The target is the Veg protein from Actinomycetota, or possibly one domain of it. The site considered here brings together its N-terminal segment, a short helix with the loop that follows, nearby strands and the C-terminal end.

Target sequence: MKVNVLQRIREDLKECLGEKLKVRANKGRKVVVENMAVLEETYPHVFVVRVDAKTAPGQRISYSYTDIITKTVELSKPDSEEDMFVWLSS

The binder is a nanobody of 118 residues, numbered sequentially rather than by an antibody scheme.

Starting sequence: QVQLQESGGGLVQAGGSLRLSCAASGYTVSINLNGWYRQAPGKEREFVAAIDSGGRTYYADSVKGRFTISRDNAKNTVYLQMNSLKPEDTAVYYCAAFVEEGDLYLYWGQGTQVTVSS

The two are predicted to dock like this:
Amino acid sequence: MKVNVLQRIREDLKECLGEKLKVRANKGRKVVVENMAVLEETYPHVFVVRVDAKTAPGQRISYSYTDIITKTVELSKPDSEEDMFVWLSS
Amino acid sequence: QVQLQESGGGLVQAGGSLRLSCAASGYTVSINLNGWYRQAPGKEREFVAAIDSGGRTYYADSVKGRFTISRDNAKNTVYLQMNSLKPEDTAVYYCAAFVEEGDLYLYWGQGTQVTVSS
């Protein structure tokens, strides 16, 4: 059985365009940074978020879909404890 | 026609070691992302480890320092060396391949059982 991983990730993210997400990024050596960010853009292999910051302008950060797959970045909706992409491991 | 065949599972006492192998065909391991997942009874399948085309490795926190993913490009095979095994590591272990075929496709092996007795 095969799953088109990028298509499904893109579809999930497109449903959240313009919405705030909780972004948990693993910086290595047990350093984890968690920020609220708005999902601004999706591209064929990357997506772009803008981190909530009161010191405008907010920082734009891009991540690859591989970052999702390897758990380098984990995304969840603000009112959920569950990773948006739990289906990757199910 | 991608095929993944896991082997090397079995019963081992806590503190022991096992090496899992994933023989791959229908794609080239060295230029794709390959990984291991596991599913314990009554739990969701979870990420364990991955190795990318550049040889960079990734690990779940629960296995860091104990498990090592590697590959042998000549044999088109991916390995998982599991050391200091705990009863909590008991699961079916699945090989996974993320293969670039225009888009990115996920393929699963059939799984191999690992049982760690206390």

Everything said here about contacts and binding comes from computed structures, not from measurement. At the outset, the binder's CDR3 lies along target residues K2 to L6, while CDR1 and CDR2 meet the target helix at I69 and T70. The framework reaches target T70, K71 and S89. Each mutant is compared with its parent, the best design so far.

## Mutant 1: L106Y

L106Y, in CDR3, ranks far worse than the starting design. The leucine forms a main-chain hydrogen bond with target V3, whereas the mutant has no reliable docking geometry. Tyrosine could make the same bond, so its bulk may be the obstacle.

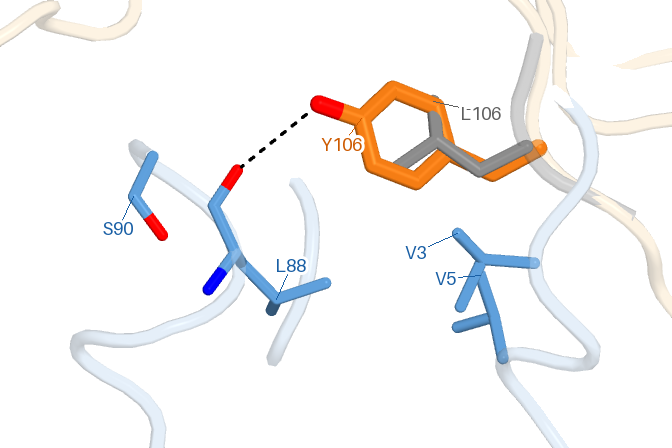
L106Y near target V3, V5, L88 and S90, with the old side chain gray, the new one orange and target residues blue. Here and below, any dashes link polar atoms that lie close in one sampled model; a bond that most other predictions lack is treated as absent in the text.

## Mutant 2: L104T

L104T, also in CDR3, scores below the parent. The leucine pairs its backbone with target V5 and rests against V5 and L6. Threonine keeps the hydrogen bond and the L6 contact but loses the packing against V5, probably because it is shorter.

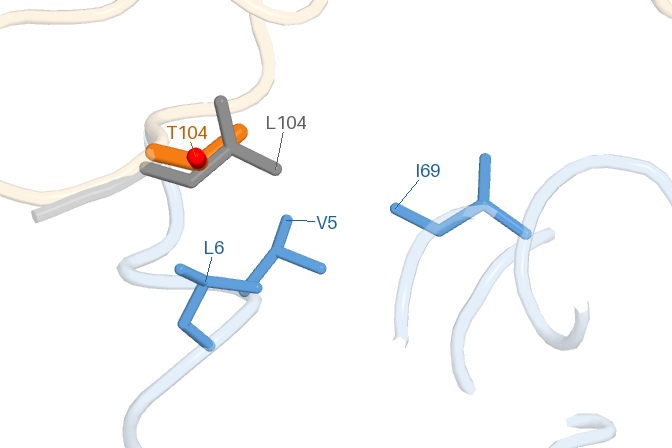
L104T beside target V5, L6 and I69.

## Mutant 3: L33Y+Y107D

L33Y+Y107D is predicted to be very harmful. In the parent, L33 of CDR1 covers target I69 and T70, and Y107 of CDR3 lies against target K2. The mutant cannot be placed with confidence, and either change could be responsible.

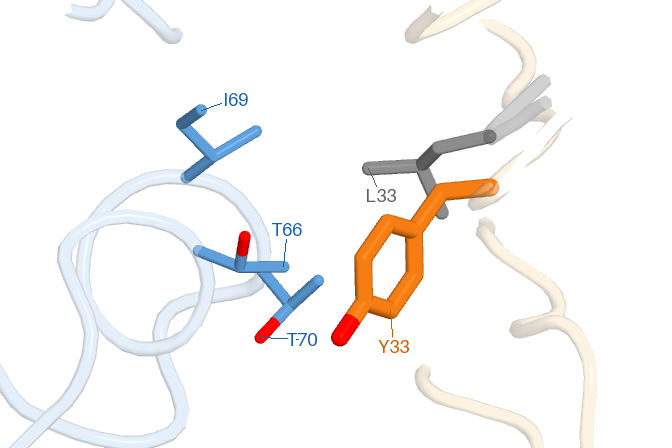
L33Y with target T66, I69 and T70.

## Mutant 4: L33S+Y107F

L33S+Y107F is far inferior by the score, and no dependable complex emerges. Serine offers target I69 much less nonpolar surface than leucine, while phenylalanine removes a hydroxyl from the ring beside target K2. The two effects cannot be separated.

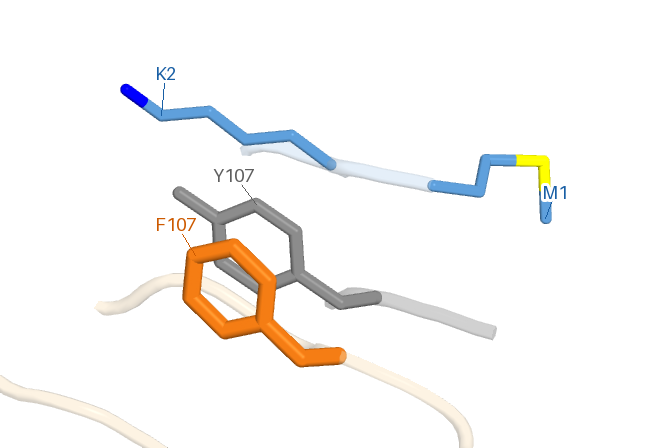
Y107F next to target M1 and K2.

## Mutant 5: F98M

F98M scores far below the parent. This CDR3 ring bridges target V5 and I69, joining two parts of the site. With methionine the docking is uncertain, which suggests that a flexible hydrophobic chain cannot stand in for a broad, rigid ring.

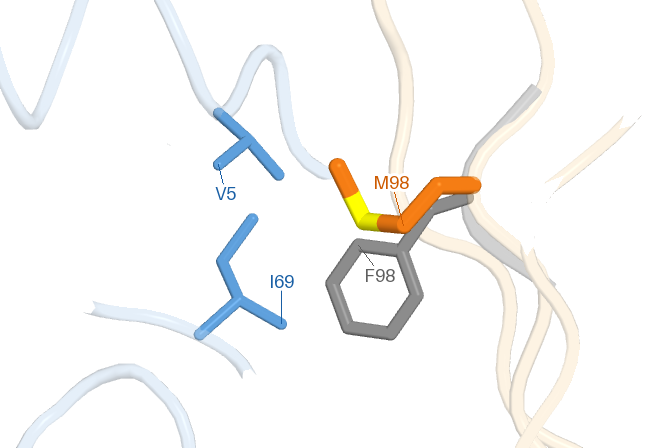
F98M with target V5 and I69.

## Mutant 6: Y58E+Y107F

Y58E+Y107F ranks far worse. The parent's Y58, in CDR2, leans on target T70, and its Y107 on target K2. The mutant trades the first ring for a charge and strips the second of its hydroxyl, but yields no trustworthy structure to show which matters.

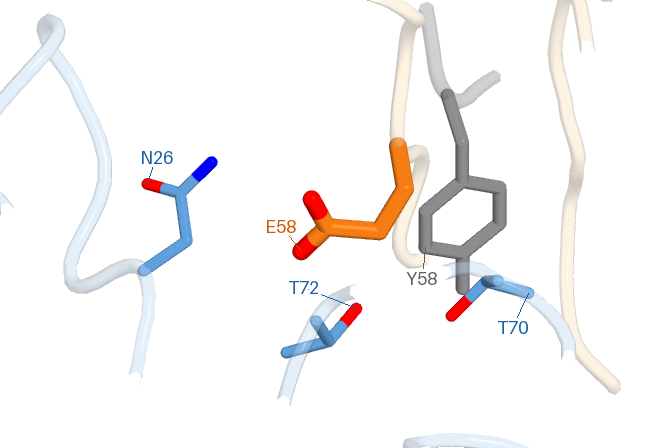
Y58E near target N26, T70 and T72.

## Mutant 7: Y58V

Y58V is predicted to be strongly harmful. Replacing the ring that meets target T70 leaves the binder's placement unresolved. Valine may be too short to reproduce that contact, and it has no polar group to offer instead.

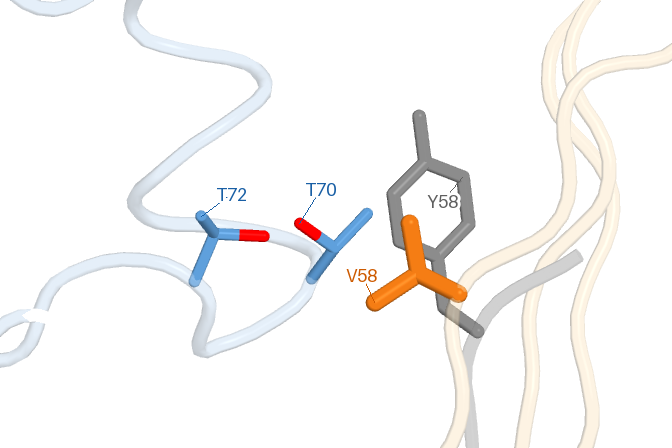
Y58V beside target T70 and T72.

## Mutant 8: L104K+L106F

By the score, L104K+L106F is much inferior. Both leucines tie CDR3 to the target backbone, at V5 and V3 respectively. Added charge at the first or bulk at the second might upset this pairing, although the mutant's geometry is too uncertain to tell.

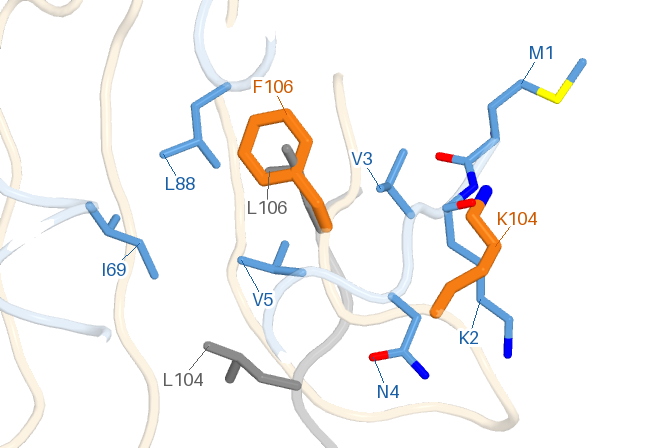
L104K+L106F laid onto the parent's pose, with target M1 to V5, I69 and L88.

## Mutant 9: I31T+D103K

I31T+D103K ranks better and becomes the parent. Position 31, in CDR1, makes no persistent target contact before or after. In CDR3, D103 hydrogen-bonds to target N4, touches N4 and L6, and forms a salt bridge with target R10; lysine retains only the packing against N4.

Elsewhere, binder Y107 gains a hydrogen bond to target K2, binder L106 loses its backbone bond to target V3, and binder E44 comes near the like-charged target E82. These contacts do not readily explain the gain, and neither change can be credited alone.

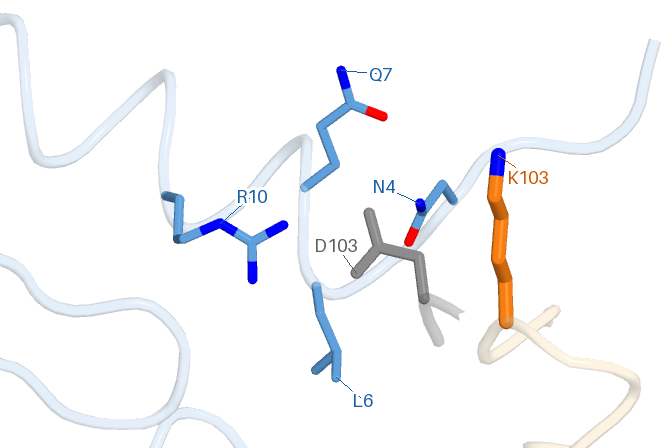
D103K with target N4, L6, Q7 and R10.

## Mutant 10: L33V+Y105A

L33V+Y105A scores far below the new parent and gives no convincing complex. In that parent, L33 only grazes target I69 and T70, while Y105 of CDR3 spreads across target K2, V3 and N4. Losing this ring is a plausible cause, though valine may contribute.

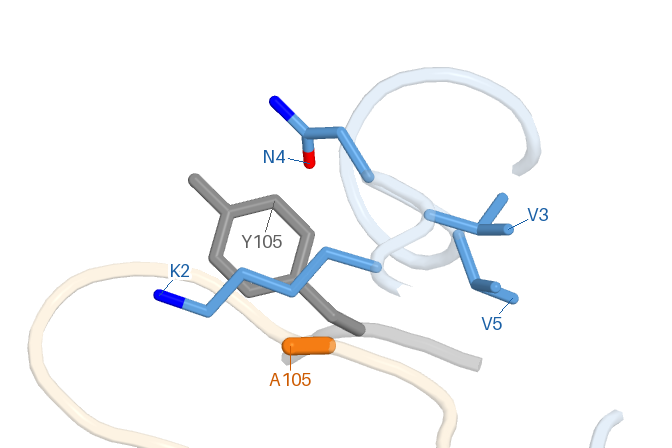
Y105A alongside target K2 to V5.

## Mutant 11: Y58L+Y105F

Y58L+Y105F is predicted to be very harmful. The first tyrosine contacts target T70, and the second target K2 to N4. Both replacements are less polar, but without a reliable model of the mutant the cause remains open.

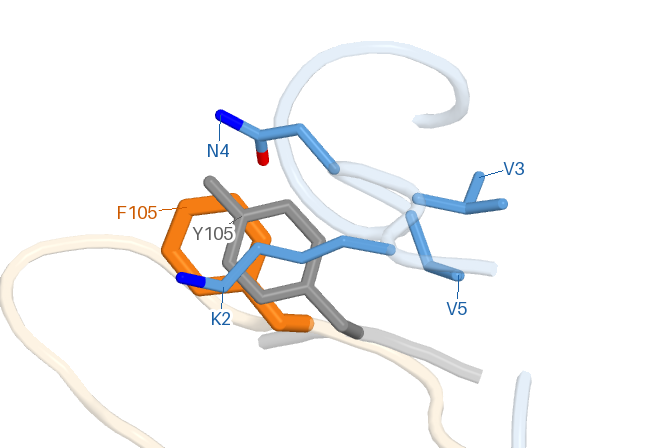
Y105F with target K2 to V5.

## Mutant 12: F98Y+L104N

F98Y+L104N ranks much worse, with no clear binding arrangement. The original side chains share target V5, with binder F98 also reaching target I69 and binder L104 reaching target L6. Both changes bring polar groups to a nonpolar patch, where burying them is probably costly.

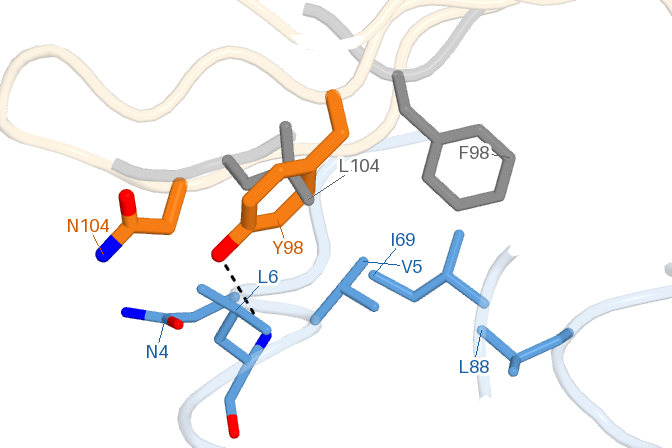
F98Y+L104N among target N4, V5, L6, I69 and L88.

## Mutant 13: L104Y

L104Y is far inferior by the score. Leucine fits against target V5 and L6, whereas the tyrosine mutant cannot be docked reliably. A large ring may not fit where the two backbones must approach closely enough to hydrogen-bond.

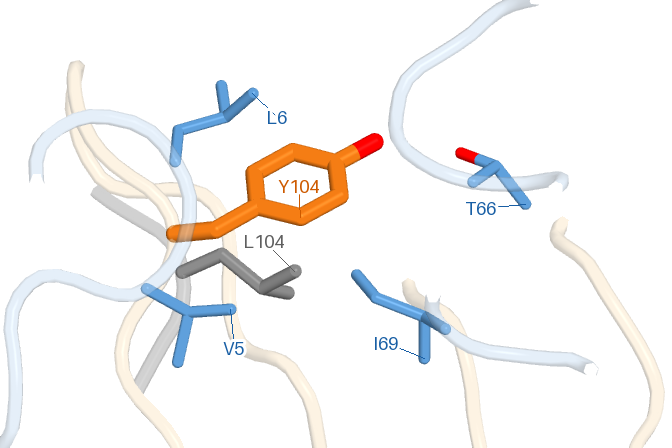
L104Y near target V5, L6, T66 and I69.

## Mutant 14: Y58K+E101L

Y58K+E101L scores far below the parent, and its orientation is undetermined. Lysine replaces the ring on target T70, and leucine cannot keep the salt bridge between E101 of CDR3 and target K2. Either loss could matter.

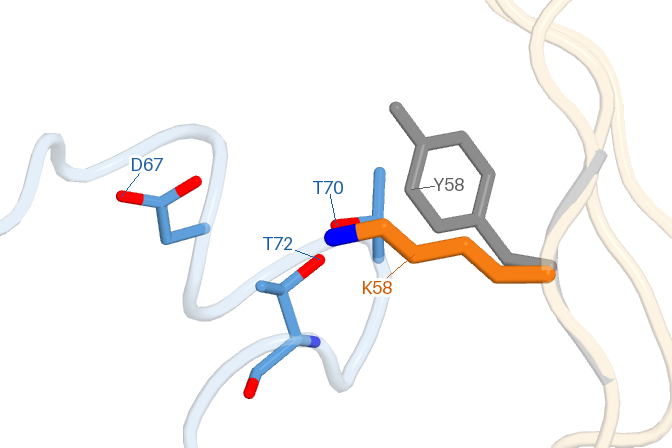
Y58K superimposed on the parent's pose, with target D67, T70 and T72.

## Mutant 15: Y58F+L104S

Y58F+L104S is predicted to be highly harmful, leaving no credible interface to inspect. Phenylalanine preserves a ring for target T70, but serine lacks the hydrocarbon that covers target V5 and L6. Harm from serine would agree with L104T, though it is not isolated here.

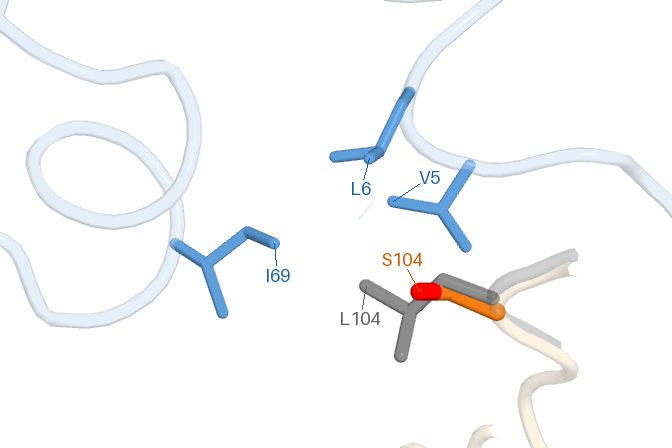
L104S laid onto the parent's pose, beside target V5, L6 and I69.

## Mutant 16: Y58E+L106Y

Y58E+L106Y ranks far worse. The parent's Y58 rests on target T70, and its L106 only brushes target V3, V5 and L88; the mutant's contacts cannot be assigned. L106Y alone scores far below the starting design, so it may suffice to explain this result.

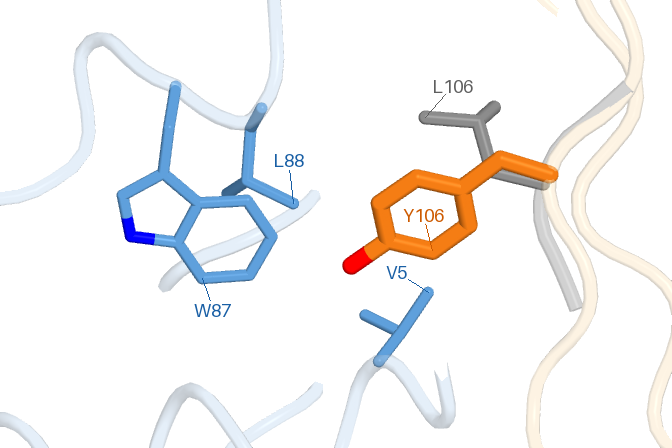
L106Y overlaid on the parent's pose, near target V5, W87 and L88.

## Mutant 17: Y58S

Y58S scores above the parent and is carried forward with I31T+D103K. Serine still touches target T70, as tyrosine does, and adds a hydrogen bond to its backbone. That bond may explain why serine succeeds where valine, tested in the earlier parent, does not: a short side chain can compensate for a lost ring if it reaches a polar partner.

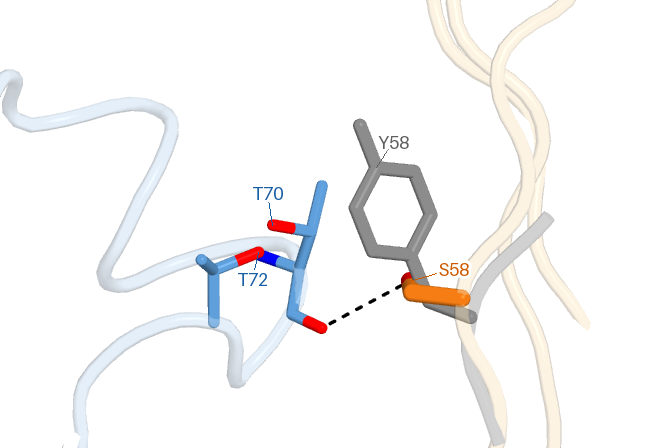
Y58S beside target T70 and T72.

## Mutant 18: L104V

L104V is much inferior by the score. Like threonine, valine keeps the backbone bond to target V5 and the contact with L6 but no longer packs against V5. Binder F98 also loses touch with target L88. Since valine is nonpolar, leucine's reach appears to matter beyond hydrophobicity alone.

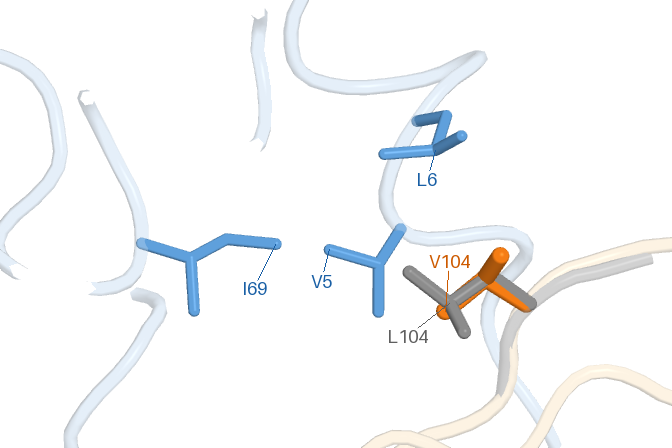
L104V with target V5, L6 and I69.

## Mutant 19: L33I

L33I is predicted to be very helpful and is kept. Leucine in this parent contacts target I69, whereas isoleucine meets both T66 and I69, about a helical turn apart. Moving the side chain's branch point seems to improve the fit to this helix. The gain comes despite lost packing between binder R45 and target S89, and between binder W108 and target S90.

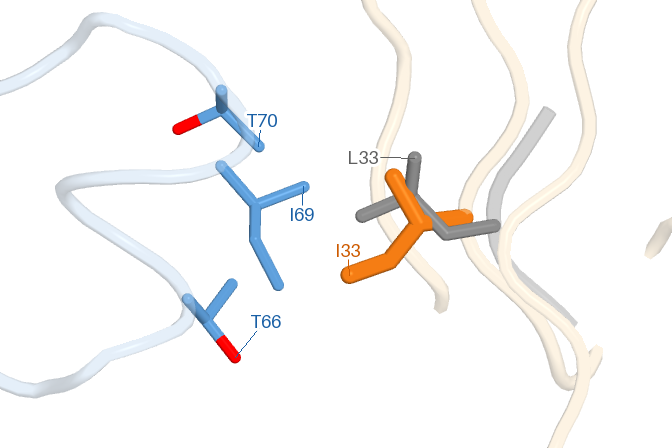
L33I with target T66, I69 and T70.

## The resulting design

The best design is I31T+L33I+Y58S+D103K. It ranks far better than the start, and its interface is predicted with confidence.

Final sequence: QVQLQESGGGLVQAGGSLRLSCAASGYTVSTNINGWYRQAPGKEREFVAAIDSGGRTSYADSVKGRFTISRDNAKNTVYLQMNSLKPEDTAVYYCAAFVEEGKLYLYWGQGTQVTVSS

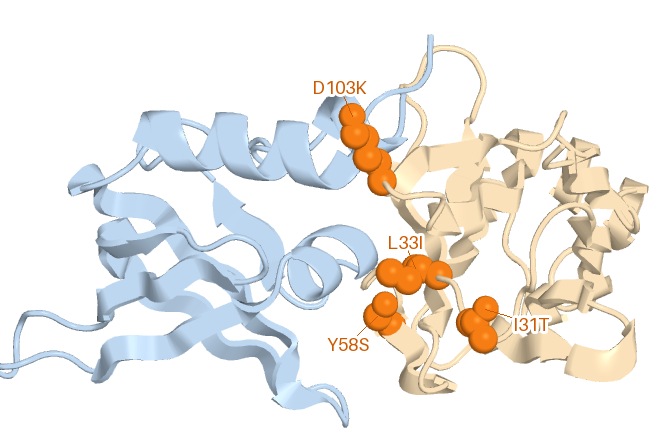
The whole final complex, with the target pale blue, the binder pale orange and side chains that differ from the start as orange spheres.

## What the target asks of a binder

The predictions favor a CDR3 that follows the target's N-terminal segment and closely fits the nonpolar patch at V5, L6, I69 and L88. This calls for phenylalanine at binder position 98 and leucine at 104, whose backbone also pairs with target V5. Binder E101, Y105 and Y107 surround target K2 with a negative charge and aromatic rings, although none is tested by a single change.

At the target's short helix, the preferred residues are isoleucine at binder position 33, spanning target T66 and I69, and serine at 58, bonding to the backbone of target T70. The framework completes the modelled interface: Y37, R45 and W108 meet target S89, F47 meets target T70 and K71, and D61 forms a salt bridge with target R24. The salt bridge to target R10 appears dispensable.

The changes most clearly disfavored are methionine at binder position 98, shorter side chains or tyrosine at 104, tyrosine at 106 and valine at 58. Across this site, the predictions favor a close match in length and branching over hydrophobicity or size alone.